Trying mutations in a minibinder against an iron-molybdenum cofactor biosynthesis domain protein

The target is the dinitrogenase iron-molybdenum cofactor biosynthesis domain-containing protein from Planctomycetota.

Target sequence: MKVAISVWQNKISSVFDFADKLLLIDLENGIEKSRKEITLTEQSGPERAARLRRLGVHVLICGAISRALAEMLTSSGIQVLSFLAGSTEQILAAYKTGNLSLPQYALPNVWVGAPRGFRRRRARRGRRR

Starting binder, the first current lead: QNDREFFQDVLDFLLTHDPSEGSEKLKEIRRRLEEIVSSSNYSSSAKEIARMILKFMEKNGYQ

In silico complex, binder last:
Amino acid sequence: MKVAISVWQNKISSVFDFADKLLLIDLENGIEKSRKEITLTEQSGPERAARLRRLGVHVLICGAISRALAEMLTSSGIQVLSFLAGSTEQILAAYKTGNLSLPQYALPNVWVGAPRGFRRRRARRGRRR
Amino acid sequence: QNDREFFQDVLDFLLTHDPSEGSEKLKEIRRRLEEIVSSSNYSSSAKEIARMILKFMEKNGYQ
């Protein structure tokens, strides 16, 4: 499985649409097999989405992302875990252990990654709509 | 409504809007981004996103 992390100076870059670097990580059964950093030269959303498809990315981990770009990625079968913040290594460790949905990794009360069909976060269980 | 939805709406608008065309929506976006940057009610991460978007707007000549 190939995971791409949008990075800048050892942290998740704040806006993926403007990001210049990806850390590509090959994981097998939660174990990192290899990693490399690549430069994103593609400027437009469609070009970025095409690049991630060509790279064989299964999961993108990033900060903010435009809705249009996120939809292009998910339509291509790429899981998008967005609106995250923190050091690259903390986020990667949390991903490997299934803890990335914890509130401390989410940007402005945004949560990510929960499968459809159950409520996320215990703190929100009692909320009524 | 929530900060995620707001940031996504802003990014989608800016990336499809002609920078040379002023609009009331651009003024409101700038005002709300500046509020996020200056207010103690937002996380440092939300402020970083807002600053990056404001910098993008400046670099690209949004009015």

Every structure and every binding outcome below is a computational prediction; none was measured in an experiment.

Does the leucine 11 to phenylalanine, isoleucine 49 to methionine, phenylalanine 56 to histidine variant weaken or strengthen the association of the binder with the target? In the current lead, Leu11 on binder helix 1 sits against the target's Val15, Phe18, Ile65 and Ser66. On helix 3, Ile49 meets target Ser14, Ala64 and Leu107, while Phe56 rests on target Phe18.

Prediction: Weakens it, by a large margin. The model settles on no reliable pose, so the new contacts are unknown. All three mutations alter nonpolar side chains that face the target, and a poorer fit there may be the cause, but the three cannot be separated. The lead is unchanged.

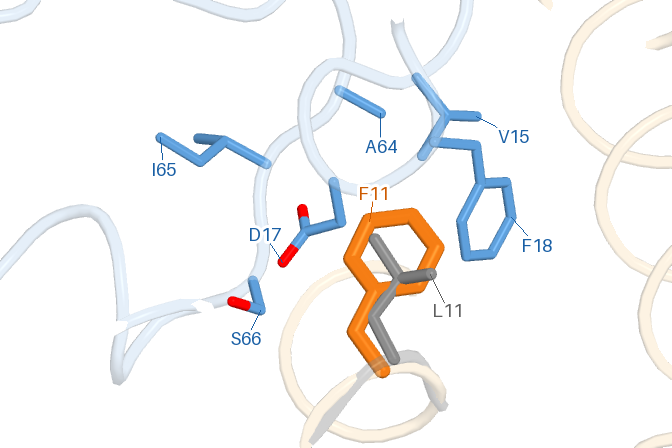
Binder leucine 11 to phenylalanine, old side chain gray and new one orange, laid onto the earlier design's pose near target Val15, Asp17, Phe18, Ala64, Ile65 and Ser66 in blue. Throughout, dashed lines are the polar contacts of just the one model drawn; the text follows the consensus of the predictions, so the two can differ.

Describe the binding consequence of the aspartate 9 to glutamate, methionine 52 to glutamine variant. Binder Asp9, on helix 1, forms a salt bridge with target Arg67. Met52, on helix 3, lies against target Val15 and Phe18.

Prediction: None. Glu9 keeps the negative charge but holds no steady contact, and Gln52 only grazes Ser14, Val15 and Phe18. The pose shifts, and binder Asp3 and Phe7 pick up contacts around target Asn109 and Val110, which may offset the losses. The candidate is not carried forward.

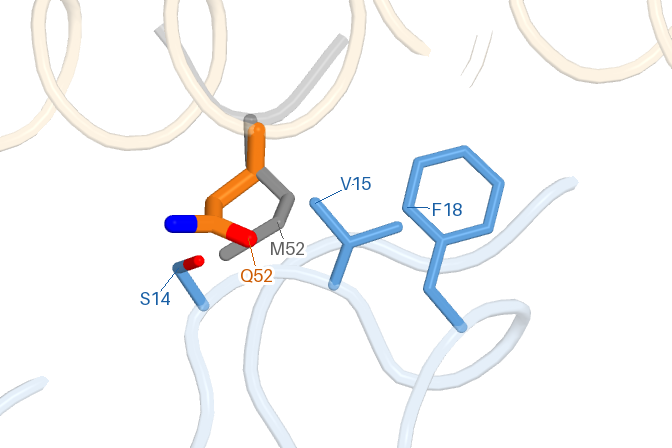
Binder methionine 52 to glutamine, with target Ser14, Val15 and Phe18.

Tell me plainly whether aspartate 9 to tyrosine with glutamate 48 to proline helps or harms the binder's binding. Asp9 again starts from its salt bridge with target Arg67. Glu48, on helix 3, only skims target Lys11 and Ser14.

Prediction: Neither, really. Tyr9 has no charge to offer Arg67 and makes no steady contact, and Pro48 just brushes Ser14. The Asp9 salt bridge may therefore contribute little in this model, though a second mutation came with it. The lead stays as it was.

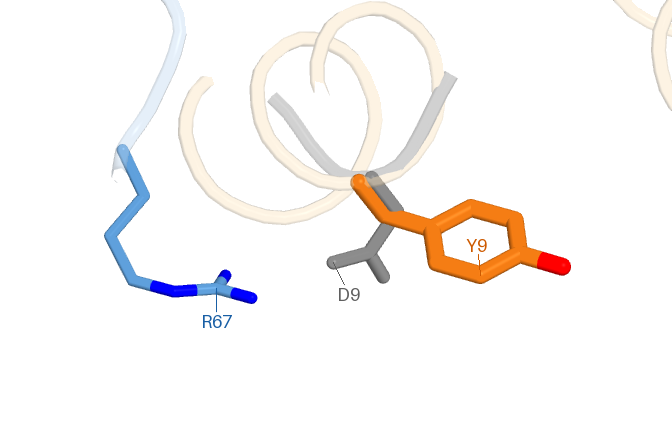
Binder aspartate 9 to tyrosine, with target Arg67.

Is the arginine 4 to tyrosine, glutamine 8 to arginine, leucine 11 to phenylalanine variant predicted to bind the target more strongly? All three positions are on binder helix 1. Arg4 hydrogen-bonds target Ser82 and lies on Phe83; Gln8 also touches Phe83 and hydrogen-bonds the backbone of Ile65; Leu11 contacts Val15, Phe18, Ile65 and Ser66.

Prediction: No, it appears to bind far more weakly. Again no trustworthy pose emerges, so nothing can be said about the new contacts. One possible reason is that Arg8 places a positive charge near target Arg67, but the result belongs to the trio. The candidate is dropped.

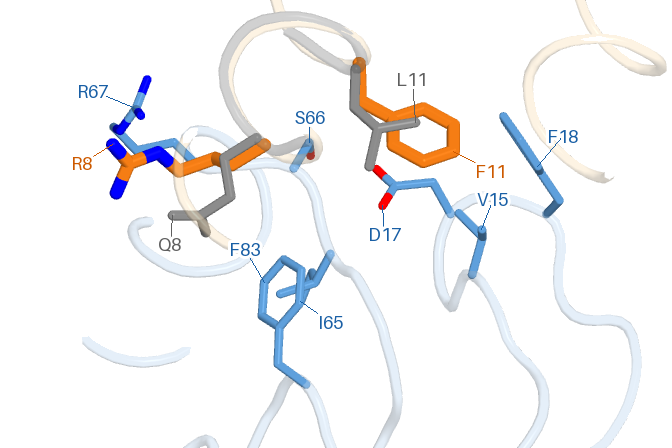
Binder leucine 11 to phenylalanine and glutamine 8 to arginine, laid onto the earlier design's pose near target Val15, Asp17, Phe18, Ile65, Ser66, Arg67 and Phe83.

Does the arginine 4 to threonine, aspartate 12 to alanine variant weaken or strengthen the association of the binder with the target? Arg4 has the contacts with target Ser82 and Phe83 just described. Asp12, also on helix 1, does more: a salt bridge with target Arg67, hydrogen bonds to the backbone of Arg67 and Ala68, and contact with Ser66.

Prediction: Weakens it. Thr4 still touches Phe83, but Ala12 has no steady contact. The pose moves, Phe7 loses Phe83 and Leu15 loses Asp17, while Met52 gains Ser14. Alanine can supply neither charge nor side-chain hydrogen bonds, a likely part of the loss. The lead is kept.

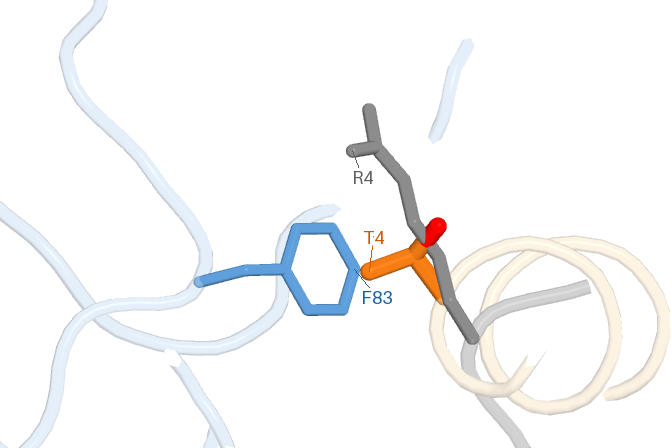
Binder arginine 4 to threonine, the old binder laid onto the new pose, with target Phe83.

Describe the binding consequence of the aspartate 9 to glutamine, aspartate 12 to lysine variant. Both aspartates form salt bridges with target Arg67, and Asp12 adds its hydrogen bonds to the backbone of Arg67 and Ala68.

Prediction: Decline, and a large one. The pose is too uncertain to read contacts from. Lysine would set one positive charge near another, so repulsion from Arg67 is a reasonable suspicion, although position 9 changed too. The lead remains in place.

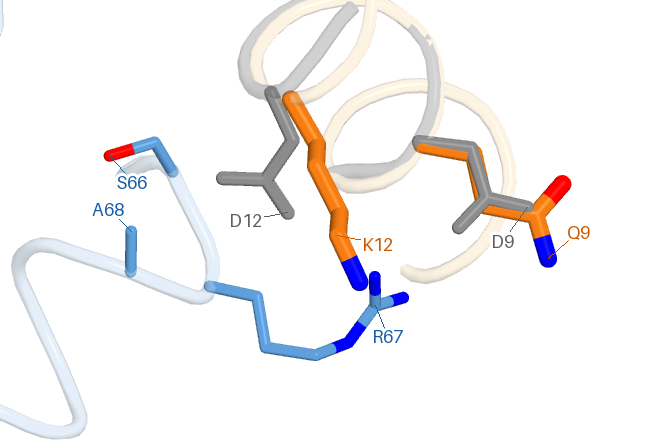
Binder aspartate 12 to lysine and aspartate 9 to glutamine, laid onto the earlier design's pose near target Ser66, Arg67 and Ala68.

Tell me plainly whether aspartate 3 to asparagine, leucine 11 to methionine and aspartate 12 to phenylalanine together help or harm the binder's binding. Asp3, near the start of helix 1, rests on target Pro108. Leu11 fills its nonpolar site by Val15, Phe18 and Ile65, and Asp12 holds Arg67 and Ala68.

Prediction: Harms, severely. No dependable pose is found. Phenylalanine cannot replace the charge of Asp12, which may matter here, but the share of each mutation is unknown. The candidate is set aside.

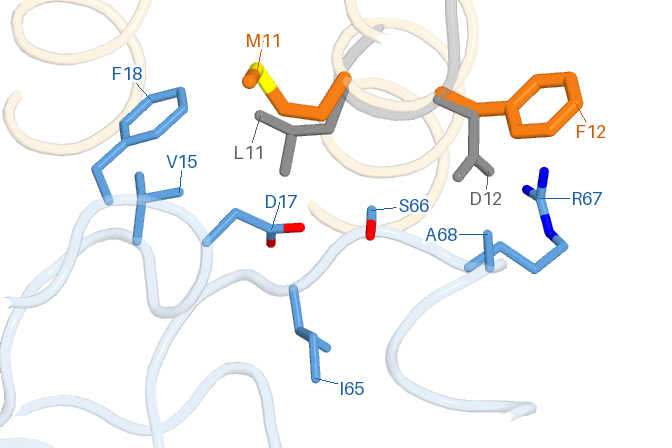
Binder leucine 11 to methionine and aspartate 12 to phenylalanine, laid onto the earlier design's pose near target Val15, Asp17, Phe18, Ile65, Ser66, Arg67 and Ala68.

Is the asparagine 41 to arginine, methionine 52 to glutamate variant predicted to bind the target more strongly? Asn41, in a binder loop, has no steady contact with the target. Met52 lies against target Val15 and Phe18.

Prediction: Yes, it appears to bind more strongly. Arg41 reaches only lightly toward Trp111, Ala114 and Pro115, and Glu52 skims Ser14, Val15 and Phe18. The pose also shifts. These faint contacts do not explain the gain, and neither mutation can claim it alone. Both are carried forward in the new current lead.

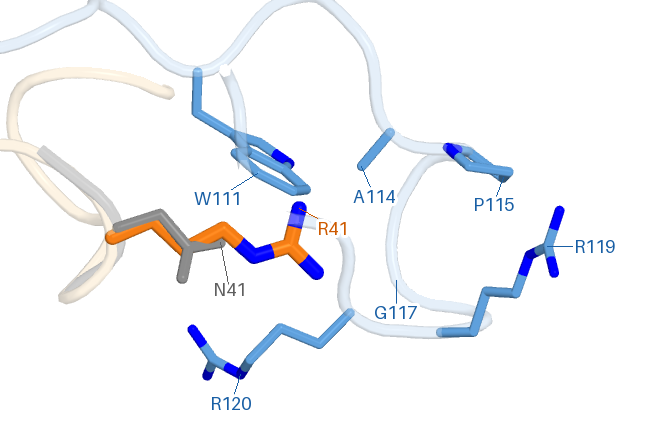
Binder asparagine 41 to arginine, the old binder laid onto the new pose, with target Trp111, Ala114, Pro115, Gly117, Arg119 and Arg120.

Does the glycine 22 to histidine, serine 45 to alanine, glutamate 48 to aspartate variant weaken or strengthen the association of the binder with the target? Gly22 is in a loop away from the target. In this lead, Ser45 on helix 3 sits on target Pro108, and Glu48 now forms a salt bridge with target Lys11.

Prediction: Does neither. His22 still touches nothing, Ala45 lightly meets Ala85, Leu107 and Pro108, and Asp48 only grazes Ser14. Aspartate is shorter than glutamate, which may be why the salt bridge disappears; its loss carries no visible net cost in this set. The lead is unchanged.

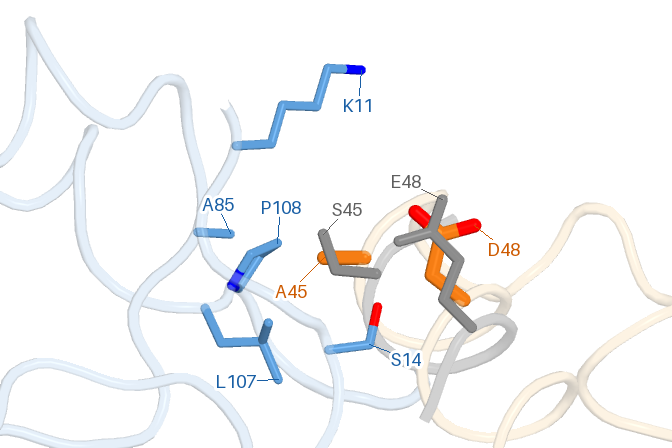
Binder serine 45 to alanine and glutamate 48 to aspartate, with target Lys11, Ser14, Ala85, Leu107 and Pro108.

Describe the binding consequence of the phenylalanine 6 to tyrosine, leucine 15 to asparagine, isoleucine 49 to leucine variant. Phe6, on helix 1, has no steady target contact. Leu15, further along that helix, lies on target Asp17, and Ile49 touches target Ser14, Ala64 and Leu107.

Prediction: Decline, and a large one. Asn15 gains hydrogen bonds to Asp17 and Ser66, but Leu49 keeps only Ala64, and Phe7 loses Phe83. The lost nonpolar contact may outweigh the polar gain. Tyr6 still touches nothing. The candidate is not kept.

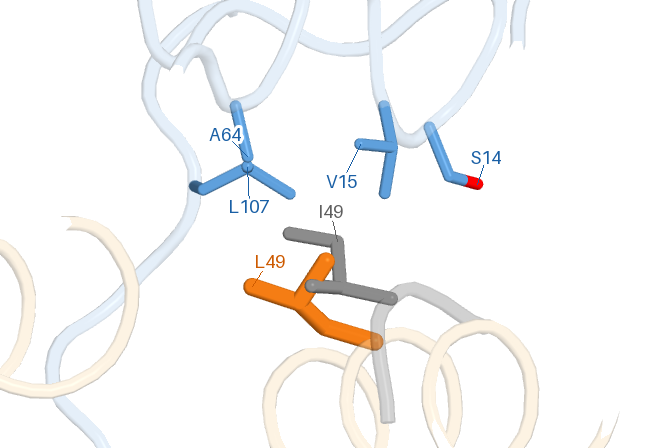
Binder isoleucine 49 to leucine, with target Ser14, Val15, Ala64 and Leu107.

Tell me plainly whether phenylalanine 6 to tyrosine with aspartate 12 to asparagine helps or harms the binder's binding. Phe6 has no steady contact, while Asp12 pairs with target Arg67 and hydrogen-bonds the backbone of Arg67 and Ala68.

Prediction: Harms. Asn12 keeps those backbone hydrogen bonds and still touches Arg67, but the salt bridge is gone, as is the one between binder Glu48 and target Lys11. Asparagine is close to aspartate in size but uncharged, so the missing charge is a likely factor. Tyr6 makes no contact. The lead holds.

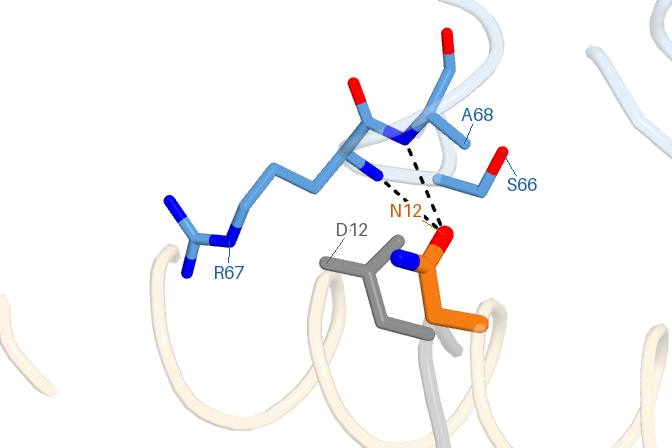
Binder aspartate 12 to asparagine, with target Ser66, Arg67 and Ala68.

Is the aspartate 3 to leucine, arginine 32 to glutamate, glutamate 58 to arginine variant predicted to bind the target more strongly? Asp3 rests on target Val110 in this lead. Arg32 on helix 2 and Glu58 on helix 3 have no steady target contact.

Prediction: Yes, it appears to bind more strongly. Leu3 meets Leu107, Val110 and Val112, and its backbone hydrogen-bonds that of Val110. With a shift in pose, the backbone of Gln1 pairs with that of Val112, Asn2 reaches Asn109, and Arg4 hydrogen-bonds the backbone of Leu107. Glu32 skims Val112 and Gly113; Arg58 touches nothing. A nonpolar side chain suits these nonpolar neighbors, a plausible reason, though the mutations were not separated. All three join the current lead.

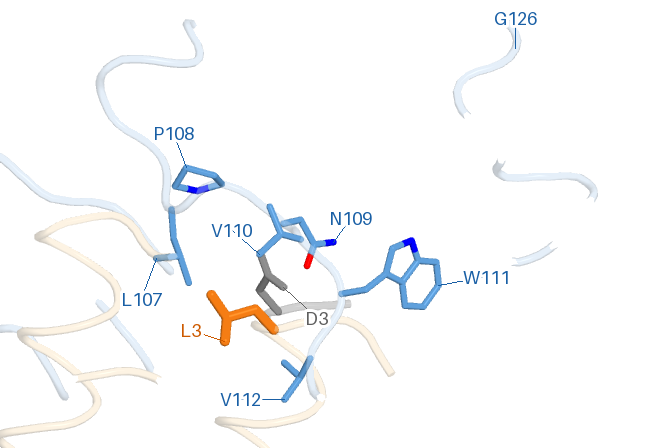
Binder aspartate 3 to leucine, with target Leu107, Pro108, Asn109, Val110, Trp111, Val112 and Gly126.

Does the glutamine 1 to methionine, leucine 3 to tryptophan, tyrosine 42 to valine variant weaken or strengthen the association of the binder with the target? Gln1 and Leu3 have the backbone pairings with target Val112 and Val110, and Leu3 also covers Leu107, Val110 and Val112. Tyr42, in a loop, touches Val110.

Prediction: Weakens it. Met1 and Val42 make no steady contact. Trp3 meets Leu107 and Pro115 but loses both valines and the backbone pairing. Binder Phe6 also leaves Val112, and Arg41 loses a hydrogen bond to the backbone of Trp111. Tryptophan's bulk may fit poorly here. The lead is retained.

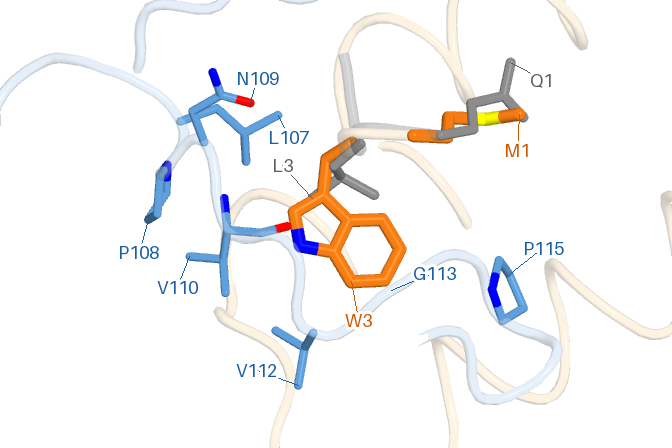
Binder leucine 3 to tryptophan and glutamine 1 to methionine, with target Leu107, Pro108, Asn109, Val110, Val112, Gly113 and Pro115.

Describe the binding consequence of the phenylalanine 6 to leucine, glutamate 48 to phenylalanine variant. Phe6 now touches target Val112, and Glu48 forms its salt bridge with target Lys11.

Prediction: Decline. Leu6 has no steady contact, and Phe48 only grazes Ser14. The backbone pairings of Gln1 and Leu3 are lost, as is Leu3's contact with Leu107. Leucine is smaller than phenylalanine and may not reach Val112, while Phe48 cannot pair with a lysine's charge. The lead stays.

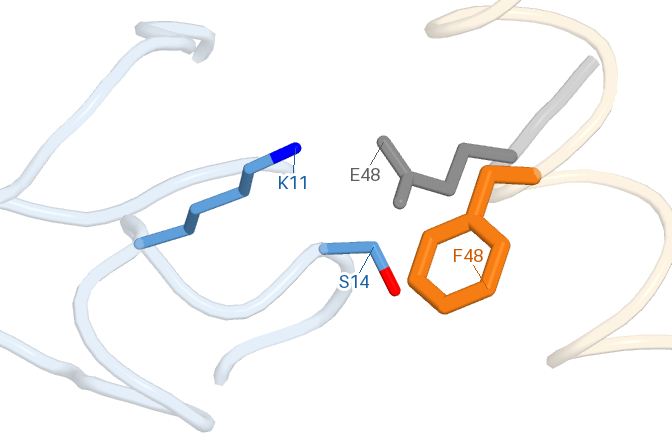
Binder glutamate 48 to phenylalanine, with target Lys11 and Ser14.

Tell me plainly whether aspartate 12 to tryptophan, alanine 46 to tyrosine and phenylalanine 56 to tyrosine together help or harm the binder's binding. Asp12 has its salt bridge and backbone hydrogen bonds at target Arg67 and Ala68. Ala46, on helix 3, barely meets target Leu107, and Phe56 lies on Phe18.

Prediction: Harms, severely. Tyr46 gains Leu107 and Pro108, with a hydrogen bond to the backbone of Pro108, and Tyr56 remains on Phe18. Trp12, however, only skims Ser66 and Ala68. Leu3 and Phe7 lose Leu107, and Gln8 loses its hydrogen bond to the backbone of Ile65. Losing the charge at position 12 probably contributes. The lead is unchanged.

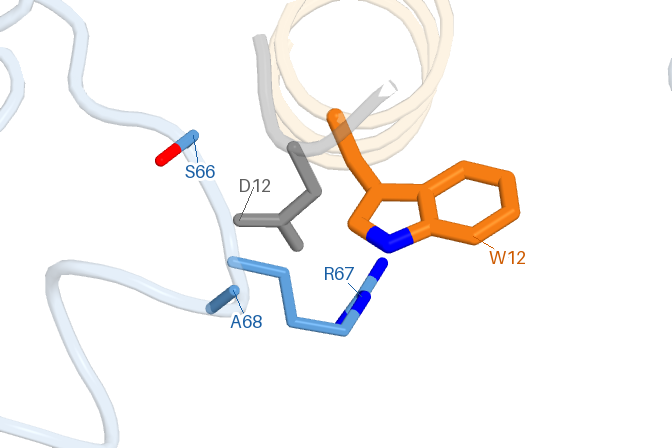
Binder aspartate 12 to tryptophan, with target Ser66, Arg67 and Ala68.

Is the phenylalanine 7 to alanine, tyrosine 42 to isoleucine, glutamate 48 to phenylalanine variant predicted to bind the target more strongly? Phe7, on helix 1, covers target Phe83 and Leu107; Tyr42 touches Val110; Glu48 pairs with Lys11.

Prediction: No, it appears to bind far more weakly. Ala7 keeps Phe83 but not Leu107, Ile42 moves to Trp111, and Phe48 merely brushes Ser14. Gln1 and Leu3 lose their backbone pairings, and Leu3 loses Val112. Alanine's small side chain covers less nonpolar surface, one likely contributor among three mutations. The candidate is rejected.

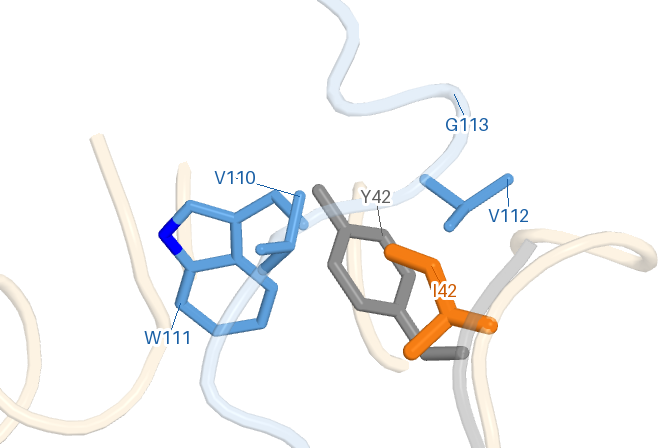
Binder tyrosine 42 to isoleucine, with target Val110, Trp111, Val112 and Gly113.

Does the leucine 3 to threonine, phenylalanine 6 to methionine, leucine 11 to histidine variant weaken or strengthen the association of the binder with the target? Leu3 covers target Leu107, Val110 and Val112, Phe6 touches Val112, and Leu11 sits among Val15, Phe18, Ile65 and Ser66.

Prediction: Weakens it, by a large margin. With no reliable pose, the new contacts stay unknown. Threonine and histidine are more polar than leucine, which may suit these nonpolar sites badly. The lead is kept.

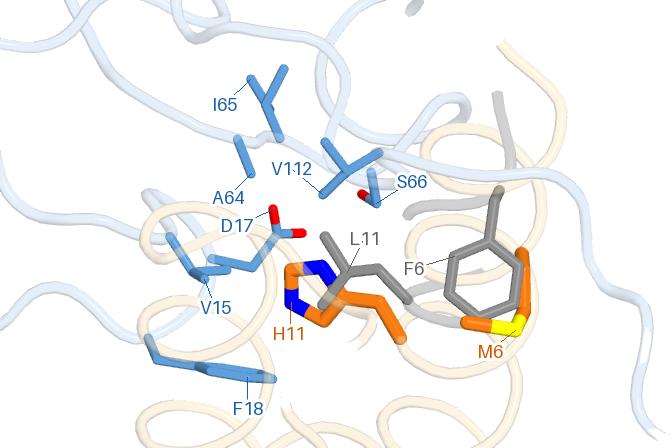
Binder leucine 11 to histidine and phenylalanine 6 to methionine, with target Val15, Asp17, Phe18, Ala64, Ile65, Ser66 and Val112.

Describe the binding consequence of the asparagine 2 to aspartate, isoleucine 49 to arginine, phenylalanine 56 to valine variant. Asn2, in the loop before helix 1, touches target Asn109. Ile49 meets Ser14, Ala64 and Leu107, and Phe56 rests on Phe18.

Prediction: Decline, and a large one. Arg49 touches Ser14, Phe83 and Leu107 and hydrogen-bonds the backbone of Leu84, and Val56 stays on Phe18. But Asp2 has no steady contact, the pose shifts, and the backbone pairings of Gln1 and Leu3 vanish. A charged arginine replacing a nonpolar isoleucine may be part of the cost. The lead is not replaced.

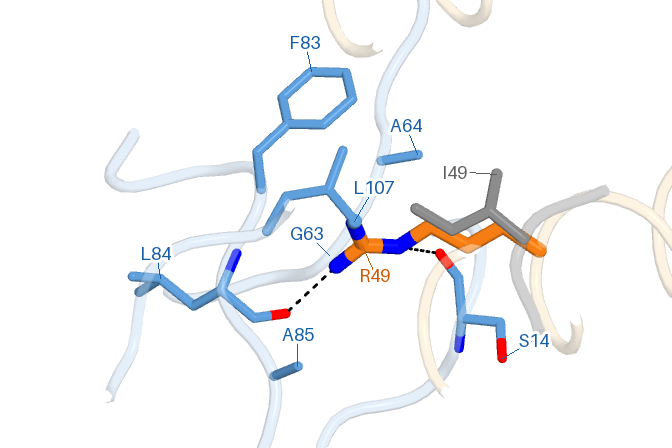
Binder isoleucine 49 to arginine, with target Ser14, Gly63, Ala64, Phe83, Leu84, Ala85 and Leu107.

The best design overall is therefore the lead carrying Leu3, Glu32, Arg41, Glu52 and Arg58, predicted to bind far more strongly than the starting binder.

Final binder sequence: QNLREFFQDVLDFLLTHDPSEGSEKLKEIRRELEEIVSSSRYSSSAKEIAREILKFMRKNGYQ

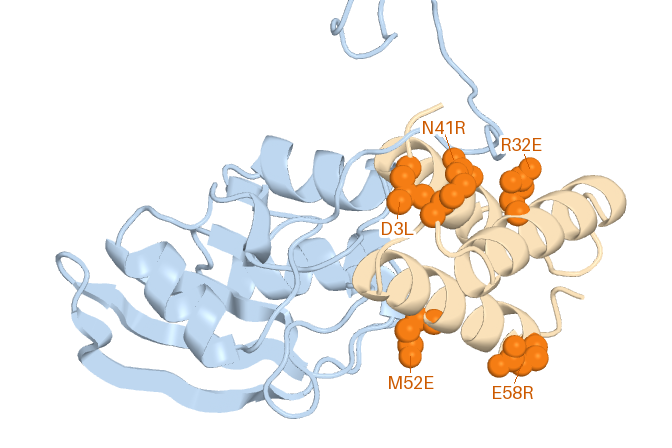
The whole final complex, target pale blue and binder pale orange, with the side chains that differ from the start as orange spheres.

What does this target want from a binder? The predictions favor a negative charge at position 12, facing target Arg67 and Ala68: every variant replacing Asp12 with an uncharged or positive residue fares worse, though always alongside another mutation. Asp9 also pairs with Arg67, yet two variants without that contact come out comparable, so it looks less critical.

They also favor nonpolar side chains at positions 11, 49 and 56, against the target's Val15, Phe18, Ala64, Ile65 and Leu107. Leu11, Ile49 and Phe56 are the best residues tried, and even nonpolar substitutes appear only in losing sets. Leucine at position 3 suits Leu107, Val110 and Val112 and accompanies backbone pairing along that strip; tryptophan and threonine there belong to weaker variants. Phenylalanine at positions 6 and 7 appears worth keeping, with less certainty.

Position 52 tolerates polar residues, and glutamate there is part of an improved set. At position 48, aspartate and proline appear in comparable sets, while phenylalanine appears only in weaker ones. The main things to avoid are losing the negative charge at position 12, placing polar or charged groups in the nonpolar sites, and disturbing the first residues that pair with Val110 and Val112. Because the mutations were always tried in groups, these remain leanings rather than proofs.